Biochemist: The target is an Spx/MgsR family RNA polymerase-binding regulatory protein from Spirosomataceae: MITIYGIPNCDMIKKTMDWFKANNIVYQFHDYRKEGISAEKLKEWISQAPLDKVFNKNSTTYKELPEEVKNAIVDEESAIKAMMESTSIIKRPIVDDNGKLMVVGFKADQFKVIFTPDAQ

The starting nanobody, numbered sequentially along its chain, is: EVQLVESGGGLVQPGGSLRLSCAASRFLEYFPWTYWVRQAPGKGLEWVSEINVFLDNTKYPDSVKGRFTISRDNAKNTLYLQMNSLRPEDTAVYYCAAEGIFYSGRTPIIEEYRGQGTLVTVSS

Computed backbone of the complex, before any changes:
């Protein structure tokens, strides 16, 4: 089962959902704000991609953290705790299929390769 | 059809190095997951490295971590495995492989291609 992780009022999430609908691909949506995120899920993603693919240092939330808090984020464990406390620091969308990390971000060319290769 | 052809195998002394290459005929961009497996005499297939170019990720089992490095050059449709500090237990036929997962709103279809292998023998 494909799951799209994000927040519903984000333009990139809307584009992702619209792309999946236009291509008749069944998915579930995980709303970070309503459902949060587990340490287990974050560990699962970080085992499949570098931390900086999942952790959003460019987010306003991260940039506005006190310097002491930023300096405490020094390893995988502290990064996971930070993302669980504020899901705005997690990249969105993340597209996952039963725990297999497929794509991070709205990337229509990568979506095509993975989800509609017969059209190639 | 994608064809995968491995090269670079041979006889090497313990502690030595080899670089394996895997040339694809075309369309490596169709396969975000590419990897190396090996089969030692009398044993099953063992996964030894994976690279995912969409996620910028490489993975290794403990048996080769720190000694082997996978890389990929999409412009040349070529996958590489750099093997350092080789040991007799690394003796095996090495295969490169590519995996695609395809959806149309149904159960995914997994398509896997694997080459015919290149023999690596580590012996004094």
């Amino acid at each position: 089962m494909i799951t799209i992780y994000g927040i519903p009022n984000c333009d990139m999430i809307k584009k992702t959902m619209d792309w999946f609908k236009a291509n008749n691909i069944v998915y579930q949506f995980h709303d970070y704000r309503k459902e949060g995120i587990s340490a287990e899920k974050l560990k699962e993603w970080i085992s499949q991609a570098p931390l900086d693919k999942v952790f959003n240092k460019n987010s306003t939330t991260y940039k506005e953290l006190p310097e002491e808090v930023k300096n405490a984020i020094v390893d995988e464990e502290s990064a996971i705790k930070a993302m669980m406390e504020s899901t705005s620091i997690i990249k969105r969308p993340i597209v996952d299929d039963n725990g297999k990390l497929m794509v991070v971000g709205f990337k229509a060319d990568q979506f095509k390769v993975i989800f509609t290769p017969d059209a190639q | 059809e994608v064809q995968l052809v491995e090269s670079g195998g041979g006889l090497v002394q313990p502690g030595g190095s080899l670089r394996l290459s895997c040339a694809a005929s075309r369309f490596l961009e169709y396969f975000p997951w590419t990897y190396w497996v090996r089969q030692a005499p009398g044993k099953g297939l063992e996964w030894v490295s994976e690279i995912n170019v969409f996620l910028d990720n490489t993975k290794y089992p403990d048996s080769v971590k720190g000694r082997f490095t996978i890389s990929r050059d999409n412009a040349k449709n070529t996958l590489y495995l750099q093997m350092n500090s080789l040991r007799p237990e690394d003796t095996a036929v090495y295969y490169c492989a590519a995996e695609g997962i395809f959806y149309s709103g149904r159960t995914p279809i997994i398509e896997e291609y694997r080459g015919q292998g290149t023999l690596v023998t580590v012996s004094s």

Structural biologist: Every structure and outcome here comes from a prediction, and none from a binding measurement.

Biochemist: What does L55K/S104R, in CDR2 and CDR3, do?

Structural biologist: It is predicted to be harmful. In the parent, meaning the best design so far, L55 rests against target L101, while S104 has no lasting contact. The mutant cannot be placed reliably on the target. Lysine may suit that nonpolar contact poorly, but the pair does not separate the two replacements.

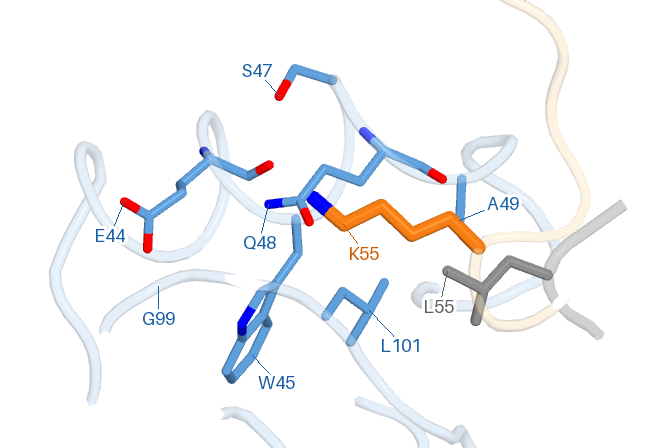
L55K is overlaid on the parent's pose near target A49 and L101, with the old side chain gray, the new one orange and target residues blue. The close-ups each come from a single predicted structure, whose polar contacts are dashed; some don't hold up in repeat predictions, and the text doesn't count them.

Biochemist: And F54W/L55Y, both in CDR2?

Structural biologist: This pair is also predicted to be harmful. The parent's F54 lies against target Q110, V113 and I114, and L55 against target L101. Larger rings might crowd these sites, though the mutant gives no dependable complex to inspect.

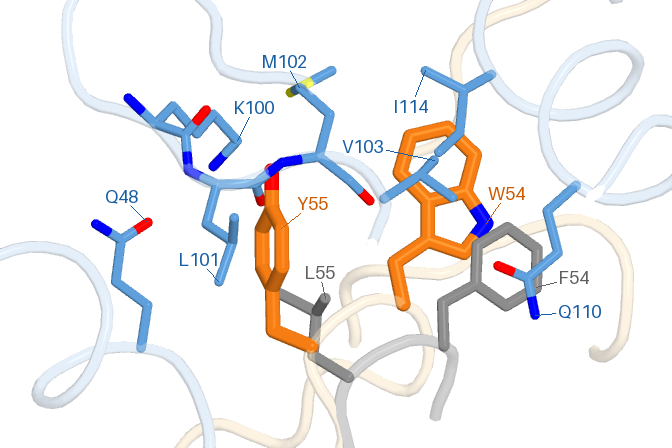
F54W/L55Y is overlaid on the parent's pose near target L101, Q110 and I114.

Biochemist: What about Y30R in CDR1?

Structural biologist: The prediction is that it is helpful, so this mutant becomes the parent. Tyrosine leans on Q120 at the target's end, whereas arginine only grazes target V113. So light a contact does not explain the gain.

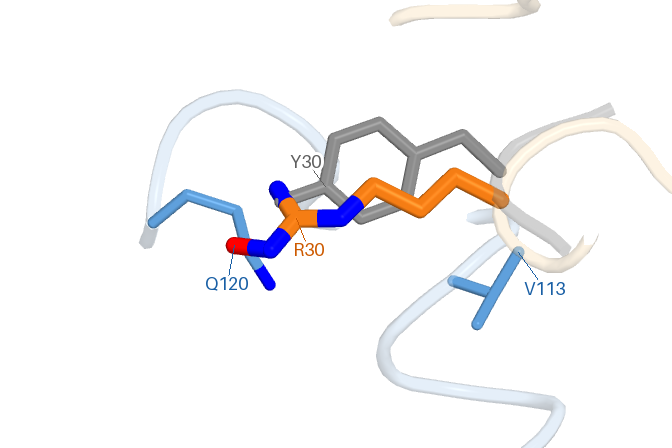
Y30R is shown with target V113 and Q120.

Biochemist: How does N57I in CDR2 fare?

Structural biologist: It is predicted to be very harmful. Asparagine hydrogen-bonds to the backbone of target Q48 and fits against Q48, A49 and P50. Isoleucine's side chain cannot make that bond, which may be why the mutant has no convincing placement.

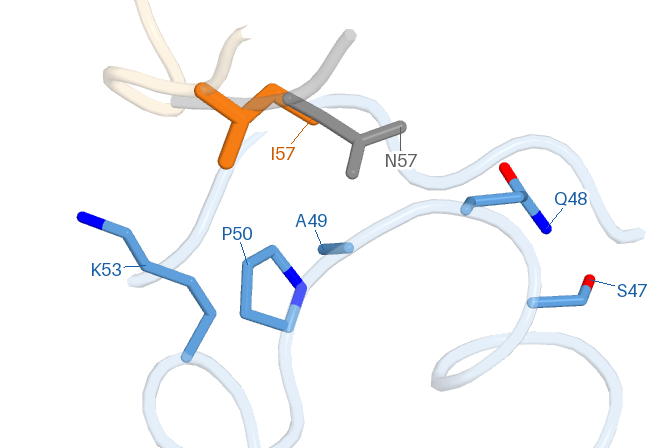
N57I is shown with target Q48, A49 and P50.

Biochemist: What happens with F54I?

Structural biologist: That replacement comes out as harmful in the prediction. Isoleucine keeps target Q110 and I114, trades V113 for V103, and adds a backbone hydrogen bond with target K53. However, binder P32 loses target V113 and binder W33 loses target I114, which may outweigh those gains.

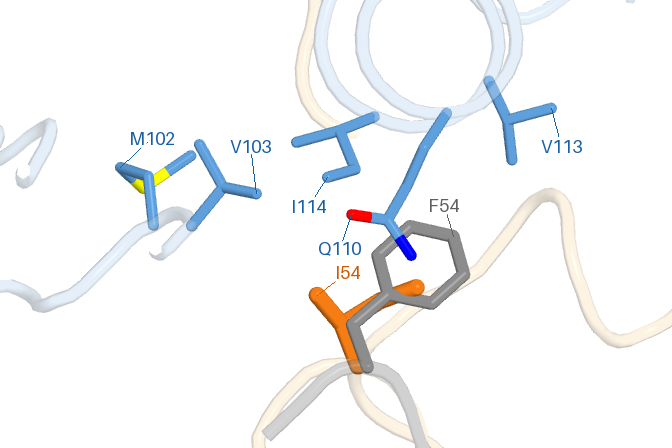
F54I is shown with target V103, Q110, V113 and I114.

Biochemist: And F54N/I101F, spanning CDR2 and CDR3?

Structural biologist: Together they are predicted to be strongly harmful. The parent's I101 only brushes target K100, M102, I114 and P117, and the mutant's contacts are too uncertain to read. Polar asparagine probably serves target V113 and I114 less well than phenylalanine, but either replacement could be responsible.

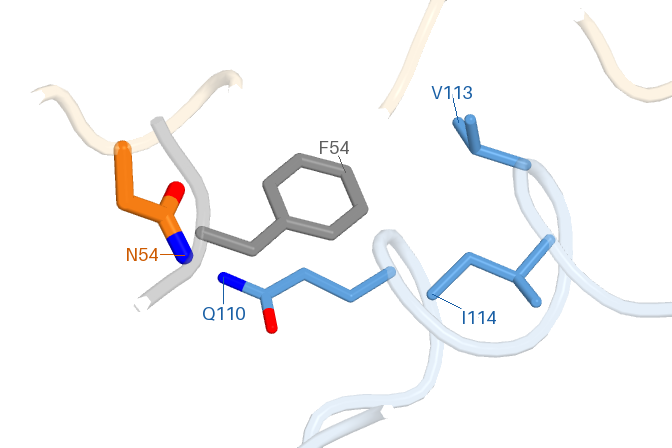
F54N is overlaid on the parent's pose near target Q110, V113 and I114.

Biochemist: What about F54S/D56R in CDR2?

Structural biologist: Again the predicted effect is very harmful, and no trustworthy complex emerges. Serine gives up the ring's packing surface, while arginine puts a positive charge where D56 forms a salt bridge with target K53. Both could contribute.

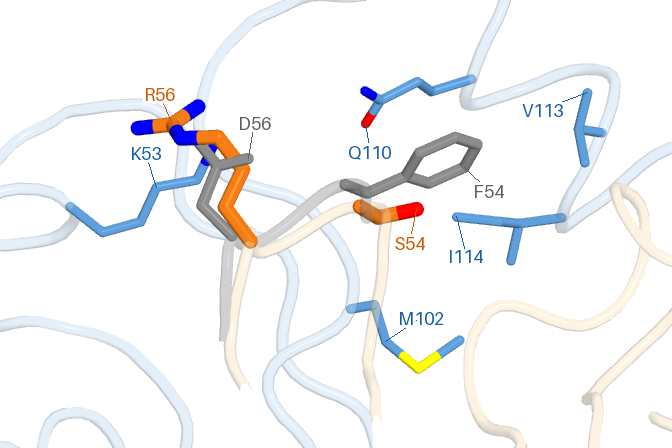
F54S/D56R is shown with target K53, Q110, V113 and I114.

Biochemist: How does R30T compare with the parent?

Structural biologist: It is predicted to be harmful, so R30 stays. Threonine leaves target V113 and settles against Q120, as tyrosine does. The contacts give no clear reason to prefer arginine.

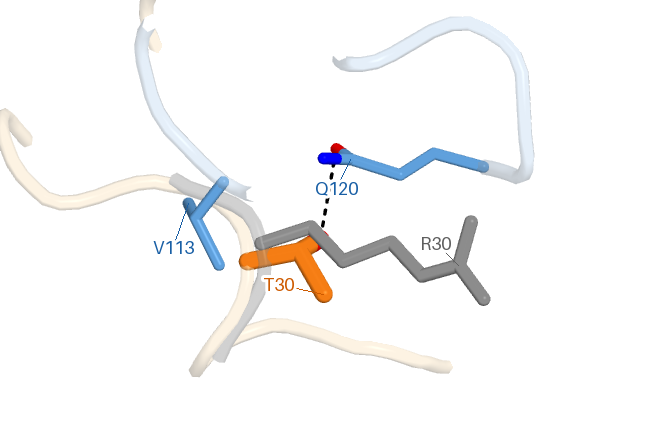
R30T is shown with target V113 and Q120.

Biochemist: And R30L/D56E?

Structural biologist: This pair is predicted to be harmless, about level with the parent, which is retained. Leucine grazes target V113 much as arginine does. Glutamate still touches target K53, although without the salt bridge. Keeping a negative charge nearby may be enough, or the replacements may offset each other.

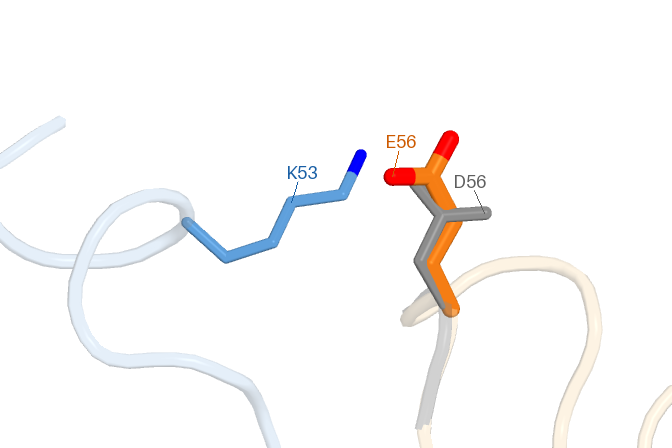
D56E is shown with target K53.

Biochemist: What does F54I/G100R, in CDR2 and CDR3, do?

Structural biologist: It is predicted to be very helpful, and both replacements pass into the parent. I54 again exchanges target V113 for V103 while keeping Q110 and I114. Where glycine has no stable partner, R100 forms a salt bridge with target D118. Binder R30 now nestles against target V113 and hydrogen-bonds to the backbones of V113 and T116. Binder P32 and W33 lose the same contacts as with F54I alone, and binder E99 loses its salt bridge to target K100.

Since F54I alone is predicted to be harmful in the same parent, G100R makes the difference here, perhaps by anchoring the target's tail. Whether it needs I54 is unknown.

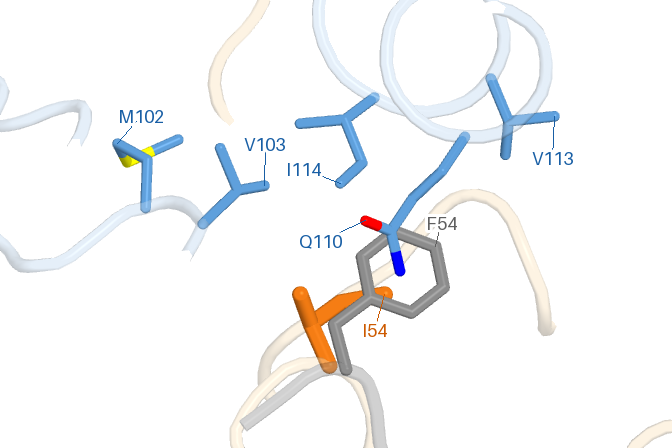
F54I is shown with target M102, V103, Q110, V113 and I114.

Biochemist: What about F102H in CDR3?

Structural biologist: The prediction makes it very harmful. Histidine lies against target F115, T116 and P117 just as phenylalanine does. Contacts even appear elsewhere, including a hydrogen bond from binder R100 to the backbone of target T116. They do not account for the loss, though the site may prefer a less polar ring.

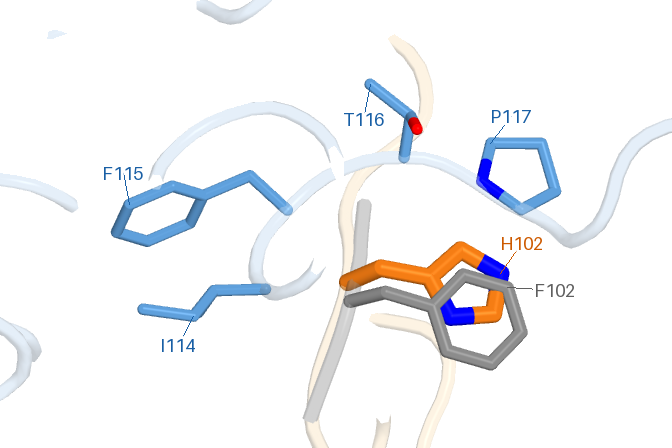
F102H is shown with target F115, T116 and P117.

Biochemist: And F102I?

Structural biologist: That is predicted to be harmful too. Isoleucine fails to hold the target's F115 to P117 stretch. Binder I101 gains target M102, but binder Y103 loses its backbone hydrogen bond with target F115, and binder R106 loses target V26. Taken with histidine, this suggests that both ring shape and nonpolar character matter.

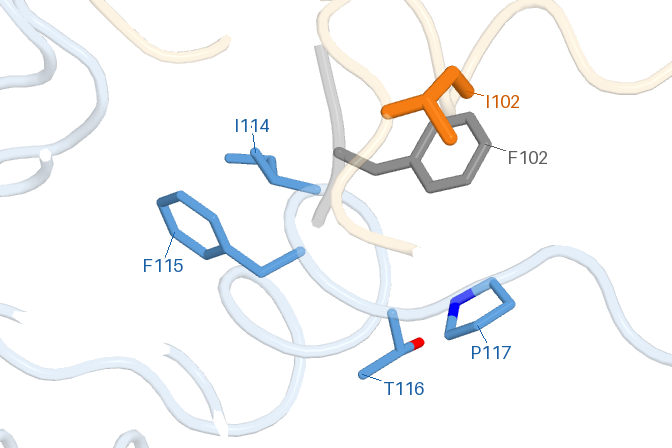
F102I is shown with target I114, F115, T116 and P117.

Biochemist: What does L55K do by itself?

Structural biologist: In this parent it is predicted to be severely harmful. Leucine sits against target A49 and L101, whereas lysine leaves the nanobody's placement uncertain. Burying a charge against those nonpolar side chains is the likely cost.

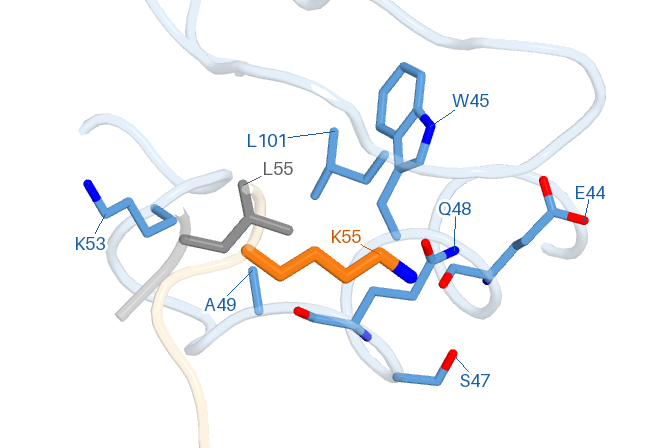
L55K is overlaid on the parent's pose near target A49, K53 and L101.

Biochemist: How about I54M/G105F, in CDR2 and CDR3?

Structural biologist: A very harmful effect is predicted. Methionine keeps target Q110 and I114 but loses V103. Glycine skims target N24 and I25, and phenylalanine only N24. Binder K59 also loses its hydrogen bond to the backbone of target S47. Poorer packing or the loss of glycine's flexibility could be at fault.

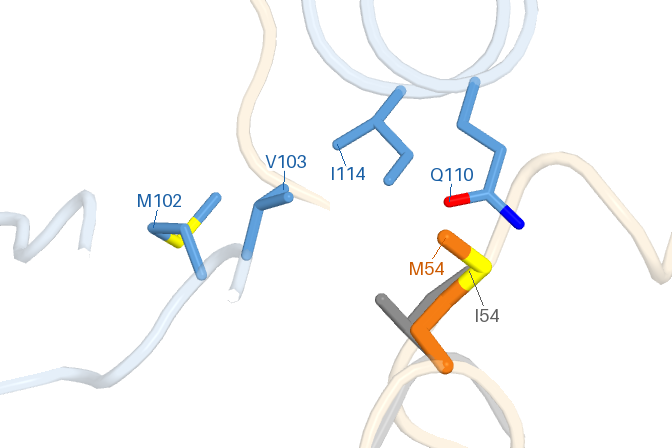
I54M is shown with target V103, Q110 and I114.

Biochemist: And P108R in CDR3?

Structural biologist: It is predicted to be helpful and joins the parent. Proline makes no persistent contact, whereas arginine reaches target D97 and forms a salt bridge. That added charge pairing plausibly explains the gain.

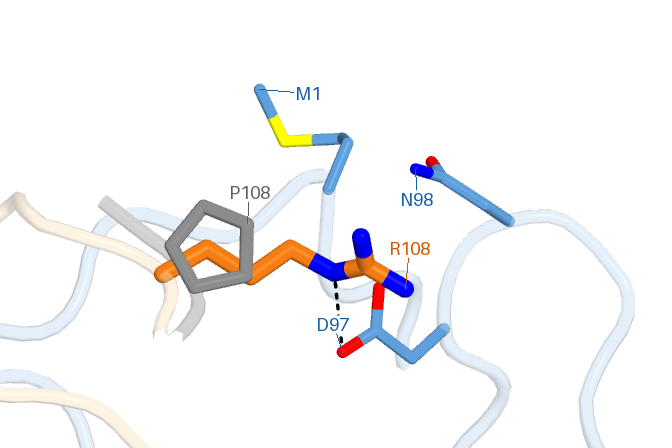
P108R is shown with target M1, D97 and N98.

Biochemist: What happens with E99L/I101F in CDR3?

Structural biologist: This mutant is predicted to be very harmful, so the parent stands. E99 has regained its salt bridge to target K100 in the parent, and leucine removes it without finding another partner. F101 keeps isoleucine's contact with target K100 and adds M102, but binder W33 loses target K100. The missing charge pair may matter, though I101F appears in both this and an earlier large loss and is never isolated.

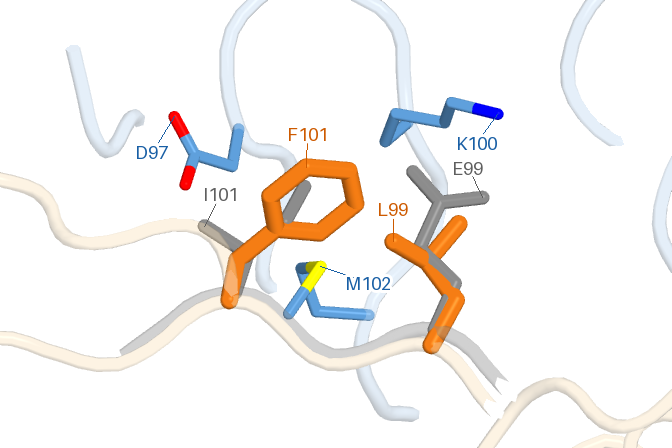
E99L/I101F is shown with target D97, K100 and M102.

Biochemist: Which design ranks best overall?

Structural biologist: The one carrying Y30R/F54I/G100R/P108R, which ranks far above the start and has a confidently predicted interface: EVQLVESGGGLVQPGGSLRLSCAASRFLERFPWTYWVRQAPGKGLEWVSEINVILDNTKYPDSVKGRFTISRDNAKNTLYLQMNSLRPEDTAVYYCAAERIFYSGRTRIIEEYRGQGTLVTVSS

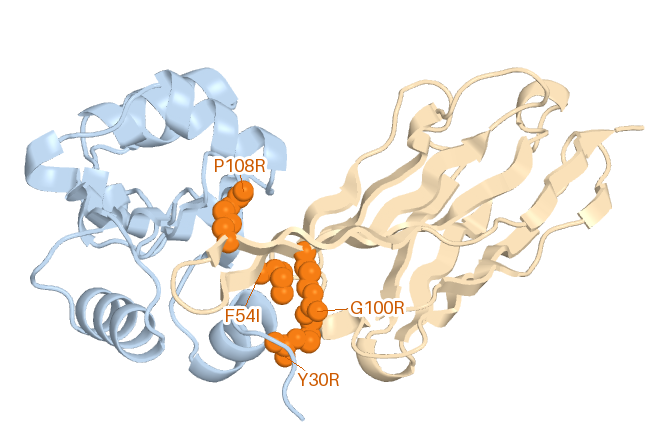
The final complex is shown with the target pale blue, the binder pale orange and side chains that differ from the start as orange spheres.

Biochemist: What does this target want from a binder?

Structural biologist: The predictions favor nonpolar packing supported by matched charges. Binder R100 and R108 pair with target D118 and D97, while binder D56 and E99 pair with target K53 and K100. Binder R30 also reaches target D118 and the nearby backbone.

For packing, they favor leucine at binder position 55 against target A49 and L101, and phenylalanine at 102 along target F115 to P117. Binder I54 fits against target V103, Q110 and I114, but is favored only alongside R100. Asparagine at binder position 57 supplies a hydrogen bond to the backbone of target Q48. Binder W33 and Y103 also line the interface, though no mutant tests them.

Within the binder, the predictions argue against lysine at 55, isoleucine at 57, threonine at 30, and histidine or isoleucine at 102. Reversing the charge at 56, removing it at 99 or putting a small polar residue at 54 also looks unfavorable, although that evidence comes only from paired replacements.